User: The target is bacterial uL29, a protein of the large ribosomal subunit. Its sequence: MKLTAKELREFTDKELEQKLYELKEELFNLNFRKVTSHLEDTSVIKKTKKNIARVLTVMRERELEEVNSEKE
The starting binder is a nanobody: QVQLVESGGGLVQAGDSLRLSCAASGRIGSIIATGWFRQALGKEREFVAVILEGSGKIYYTDSVKGRFTISRDNAKNTVYLQMNSLKPEDTAVYYCARESFDSAPGDVPLGSFDYWGQGTQVTVSS
Where is the site?

Advisor: It is a helical surface where the target's aromatic Y21, F28 and F32 lie among polar residues such as K24, E25 and N29. Numbering is sequential along each chain, with no antibody scheme. All structures and shifts in binding here are computed, and none is confirmed by measurement.

User: The first candidate changes the binder's I to D at position 31, A to T at 33 and Y to R at 59. What happens?

Advisor: Predicted affinity is far lower, and no reliable pose emerges. Binder Y59 in CDR2 originally hydrogen-bonds to target N29 and lies against F32, a pairing that flexible, charged arginine may struggle to reproduce. The other changes could also contribute.

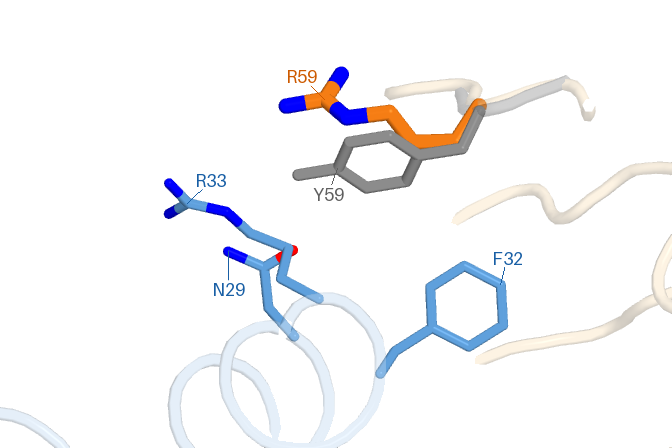
Y to R at 59 near target N29 and F32, with old side chains gray, new ones orange and the target blue. These views use one predicted model apiece and draw its polar contacts as dashes; the text goes by what most predictions agree on, which may be fewer bonds.

User: What about I to D at position 32, S to N at 55 and P to L at 109?

Advisor: This underperforms in silico, with an uncertain pose. Binder I32 in CDR1 nestles among target Y21, K24, E25 and F28, so aspartate would put negative charge beside aromatic rings and a glutamate.

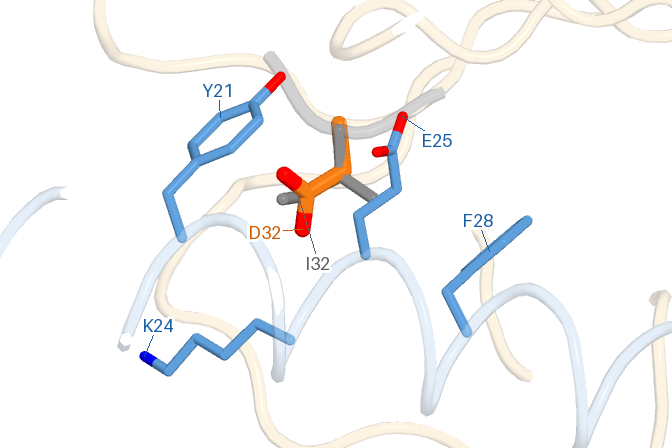
I to D at 32 among target Y21, K24, E25 and F28.

User: And I to M at position 31 with I to D at 32?

Advisor: It is expected to be a weaker binder, again without a dependable pose. Both candidates carrying D32 fall short, suggesting that this pocket dislikes an acid, though neither isolates it.

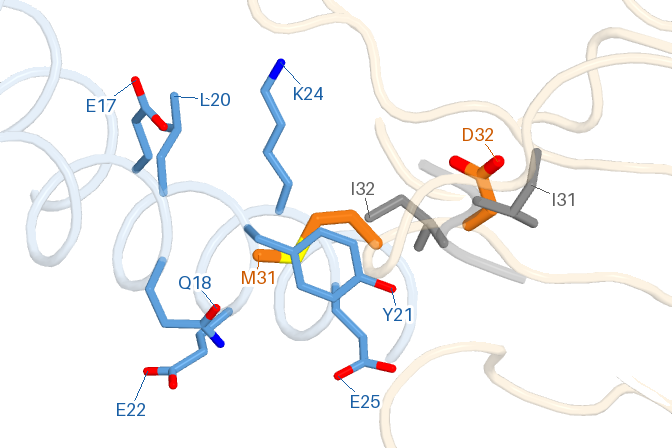
I to M at 31 and I to D at 32 near target Y21, K24 and E25.

User: How about G to S at position 106 and P to I at 109, both in CDR3?

Advisor: Predicted affinity is higher, and this becomes the baseline. Binder P109 has no lasting contact, whereas I109 reaches target F28, N31 and F32, plausibly burying aromatic surface. Binder S106 turns a glancing contact with target N31 into a backbone hydrogen bond, and binder E99 gains a salt bridge to target K24. Neither change can claim sole credit.

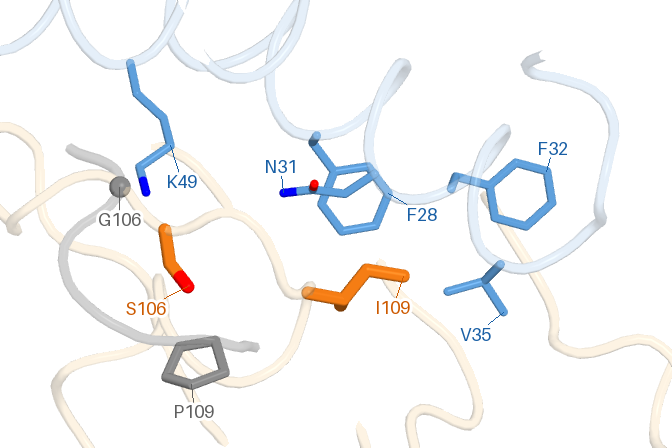
P to I at 109 and G to S at 106, with target F28, N31 and F32.

User: Next, S to N at position 103 and S to A at 106?

Advisor: The pair is computed to be unfavorable. Binder A106 keeps the backbone bond to target N31, but N103 loses serine's hydrogen bonds to target K24, and the E99 salt bridge disappears. Loosening the hold on that lysine is a plausible cost.

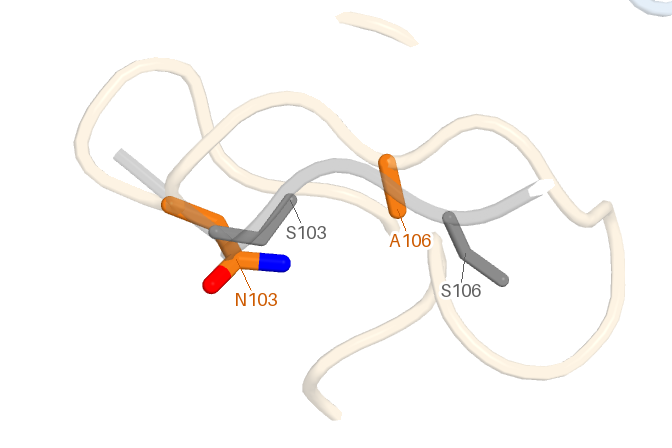
S to A at 106 and S to N at 103, with no target residue close enough to draw.

User: What of F to V at position 101, I to D at 109 and F to W at 113?

Advisor: That is less likely to bind, by the model. Binder F101 spans target E17, L20, Y21 and M59, while the shorter valine reaches only Y21. Binder D109 abandons the aromatic patch, and W113 adding contact with target F32 apparently cannot compensate.

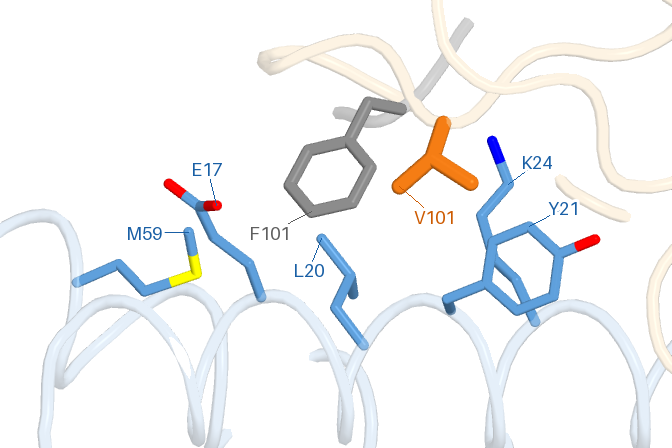
F to V at 101 beside target E17, L20, Y21 and M59.

User: Suppose V to W at position 50, E to D at 99 and V to L at 108?

Advisor: Predicted affinity drops sharply, and the binder cannot be placed with confidence. Its V50 sits against target F28, where tryptophan may be too bulky, and shortening E99 could strain the salt bridge to target K24.

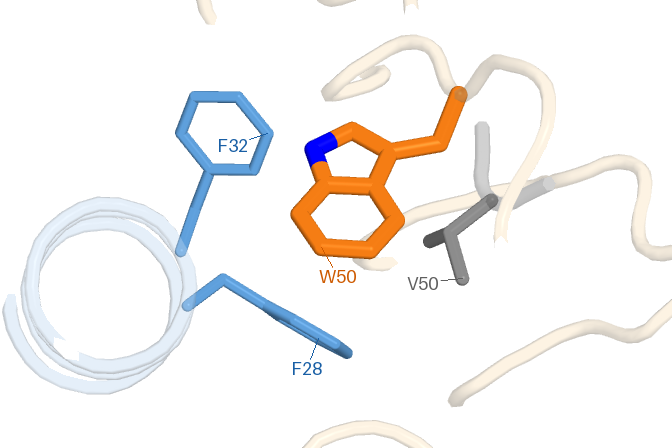
V to W at 50 next to target F28 and F32.

User: And F to M at position 101, S to G at 106 and F to L at 113?

Advisor: It underperforms the baseline in silico. Binder M101 keeps target L20 and Y21 but loses E17 and M59, L113 only grazes target F28, and the E99 salt bridge is gone. Binder G106 still bonds to target N31, so that bond does not require serine.

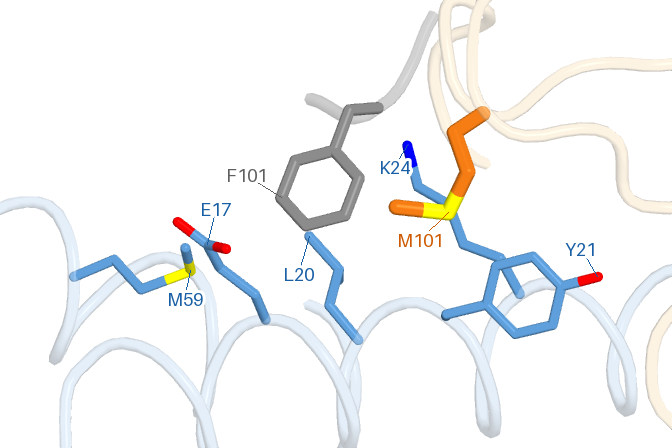
F to M at 101 with target E17, L20, Y21 and M59.

User: What about I to Y at position 31 and F to L at 101?

Advisor: This is expected to be a stronger binder, and both changes enter the baseline. Binder Y31 forms a backbone hydrogen bond to target Y21, which I31 only brushed. Binder L101 gives up target M59 but retains E17, L20, Y21 and the backbone bond to K24, so an aromatic ring seems unnecessary there.

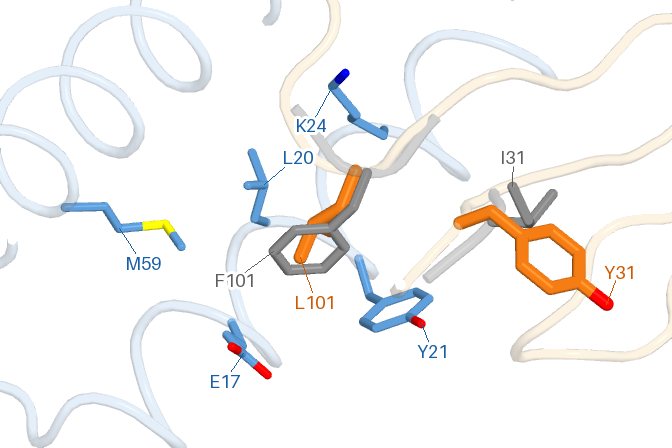
F to L at 101 and I to Y at 31 around target L20, Y21 and K24.

User: Then I to W at position 32 and P to W at 105?

Advisor: Predicted affinity is lower. Binder W32 extends to target E25 and F28, but W105 forfeits proline's fit against target K49 and I52. Bonds to target K24, N31 and K34 also vanish, suggesting that CDR3 is displaced.

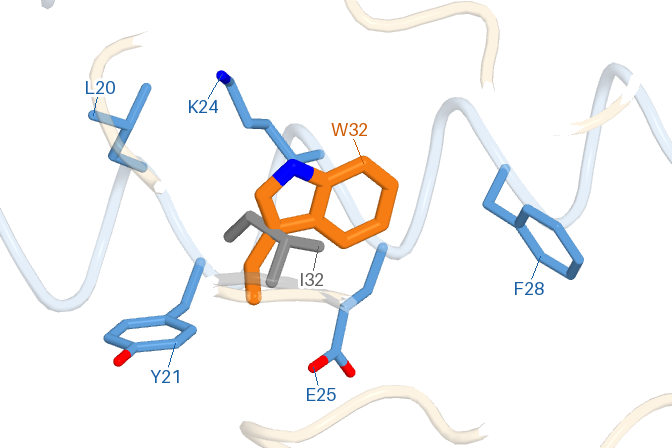
I to W at 32 amid target Y21, K24, E25 and F28.

User: How do S to P at position 55 and V to P at 108 fare?

Advisor: They are computed to be strongly unfavorable. Binder S55 hydrogen-bonds to target E25 through backbone and side chain, and proline has neither an amide hydrogen nor a hydroxyl to offer. Binder G54 and Y59 lose their hydrogen bonds too, while P108 drops a faint contact with target N31.

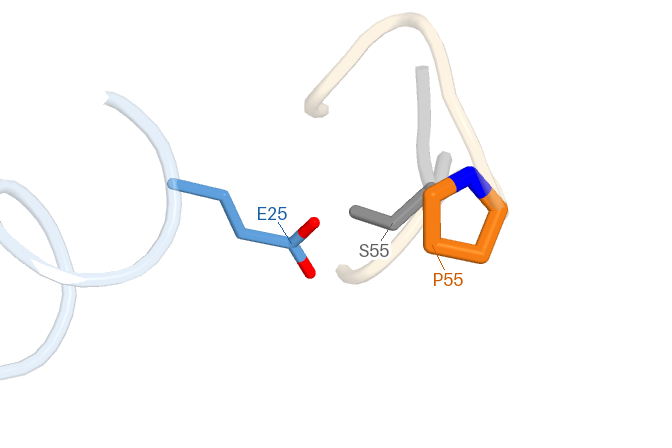
S to P at 55 beside target E25.

User: And Y to F at position 31, S to D at 103 and I to K at 109?

Advisor: By the model, this is far less likely to bind, and its pose is unresolved. Binder K109 would bring charge to where isoleucine covers target F28, and D103 removes the hydroxyl that bonds to target K24. Either might matter.

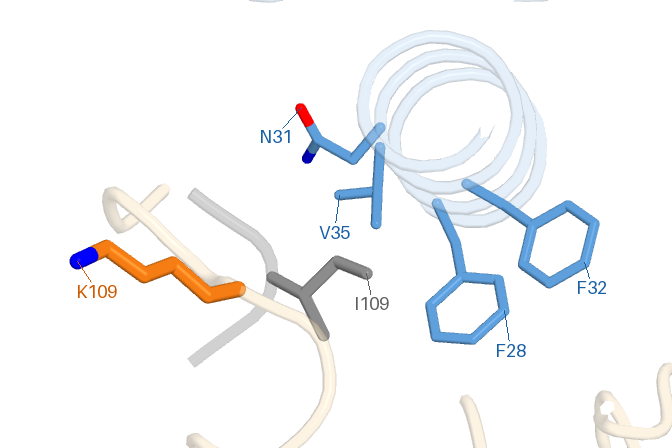
I to K at 109 near target F28, N31 and F32.

User: What about S to P at position 55, S to R at 100 and S to D at 103?

Advisor: It is expected to bind more weakly. Binder R100 and D103 keep backbone bonds to target K24, but aspartate forms no salt bridge to replace serine's side-chain bond. With P55, the hydrogen bonds to target E25 are again missing.

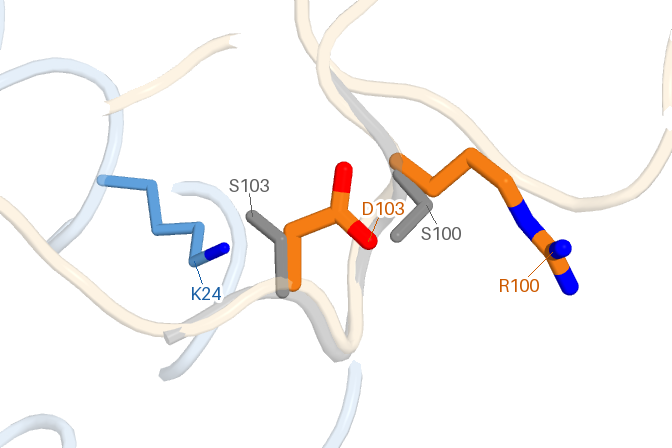
S to D at 103 and S to R at 100 around target K24.

User: Next, L to Y at position 101, P to N at 105 and F to Y at 113?

Advisor: This underperforms badly in silico and yields no trustworthy pose. Each change adds polarity at a nonpolar contact, with target L20, I52 and F28 respectively, but the cause is unclear.

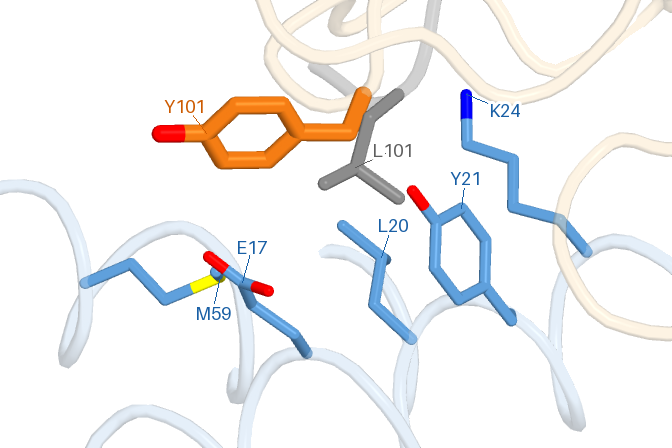
L to Y at 101 near target E17, L20 and Y21.

User: How about I to P at position 32 and I to F at 109?

Advisor: Predicted affinity is much lower. Binder P32 still meets target Y21 and K24, and F109 adds target F32 and V35, so the contacts do not explain the drop.

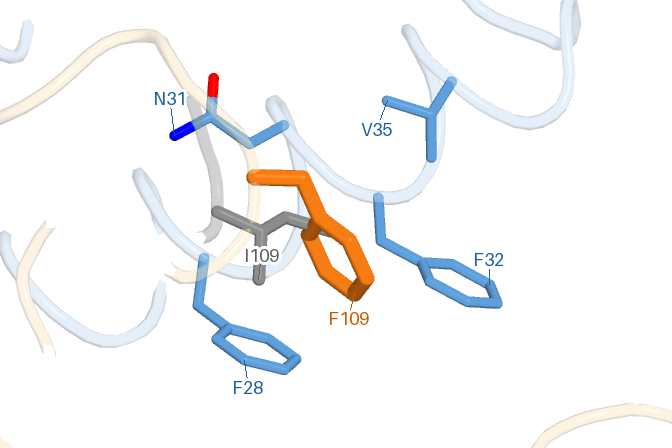
I to F at 109 with target F28, N31, F32 and V35.

User: And Y to D at position 59 with I to F at 109?

Advisor: A much weaker binder is expected. Binder D59 loses tyrosine's contacts with target F28 and F32 and its hydrogen bond to N29. Binder F109 still covers the aromatic patch, yet both candidates carrying it fare poorly, so it too is suspect.

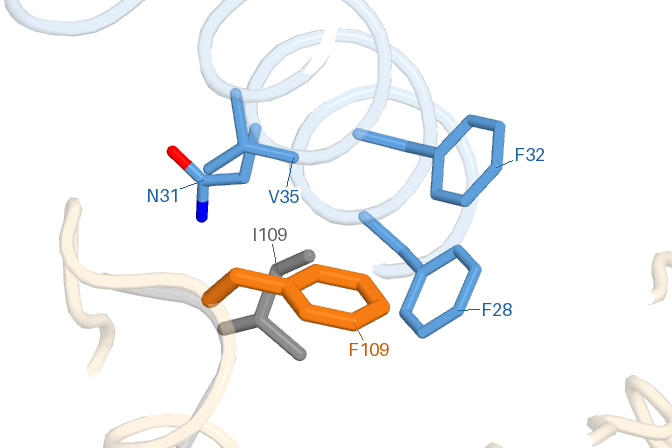
I to F at 109 beside target F28, N31 and F32.

User: What of E to M at position 99 and V to T at 108?

Advisor: Predicted affinity is about the same, so the baseline stays. Binder M99 trades the salt bridge to target K24 for contact with F28, perhaps an even exchange. Binder T108, like valine, only skims target N31.

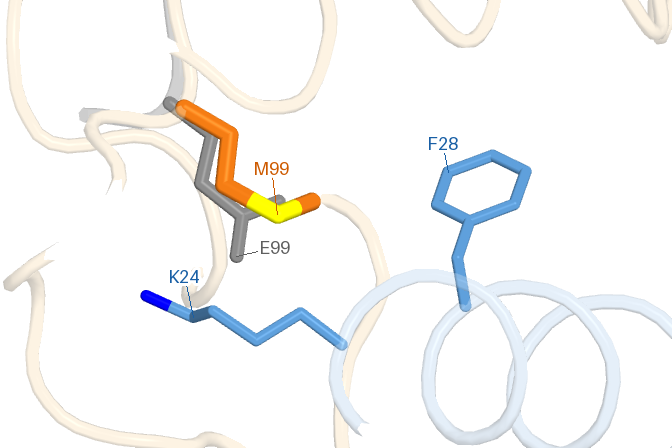
E to M at 99 with target K24 and F28.

User: Then I to V at position 32, L to F at 52 and G to I at 54?

Advisor: This outperforms the baseline in silico and replaces it. Binder V32 and F52 keep their predecessors' partners, while I54 swaps glycine's backbone bond to target E25 for contact with Y21. Framework F47 also reaches target F28. Better coverage of the rings may outweigh this swap and the lost backbone bonds of binder Y31 and S55, though no change is isolated.

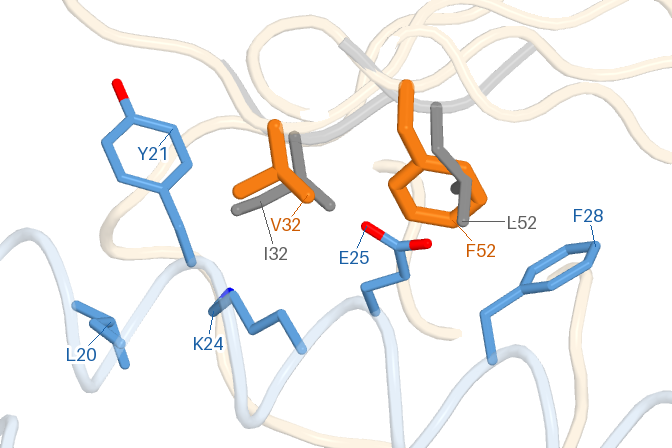
I to V at 32 and L to F at 52 near target Y21, E25 and F28.

User: And S to F at position 100 with P to N at 105?

Advisor: The combination is computed to be unfavorable. Binder N105 bonds to target K24 and touches L27 and I52, but leaves K49. Binder F100 loses the backbone bond to target K24, and S103 loses its side-chain bond, which may cost more than asparagine adds.

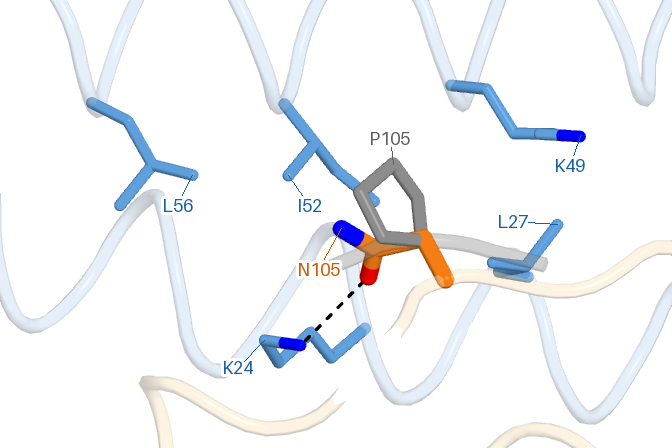
P to N at 105 among target K24, L27, K49 and I52.

User: Which design is best overall?

Advisor: The baseline carrying Y31, V32, F52, I54, L101, S106 and I109 has a confidently modelled interface and far higher predicted affinity than the start.
Its sequence: QVQLVESGGGLVQAGDSLRLSCAASGRIGSYVATGWFRQALGKEREFVAVIFEISGKIYYTDSVKGRFTISRDNAKNTVYLQMNSLKPEDTAVYYCARESLDSAPSDVILGSFDYWGQGTQVTVSS

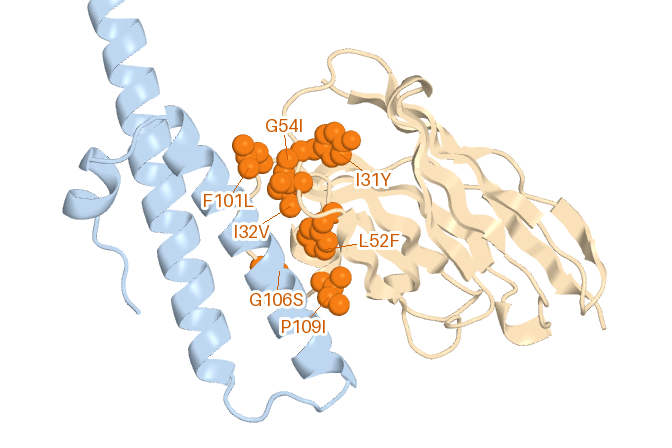
The final complex, target pale blue and binder pale orange, with changed side chains as orange spheres.

User: What does this target want from a binder?

Advisor: The predictions favor nonpolar cover for its aromatic rings: binder V32, I54 and L101 around target Y21, and binder F47, V50, F52, Y59 and I109 around target F28 and F32. Compact aliphatic side chains suit binder positions 32, 50 and 109, and proline at 105 fits target K49 and I52.

They also favor hydroxyls on binder S55, Y59 and S103 for target E25, N29 and K24, supported by CDR3 backbone bonds to K24 and N31. The binder's E99 salt bridge appears replaceable.

They disfavor charge at binder positions 32, 59 and 109, proline at 55, and large rings at 50, 105 and 109. Because these changes come in groups, each preference remains an inference.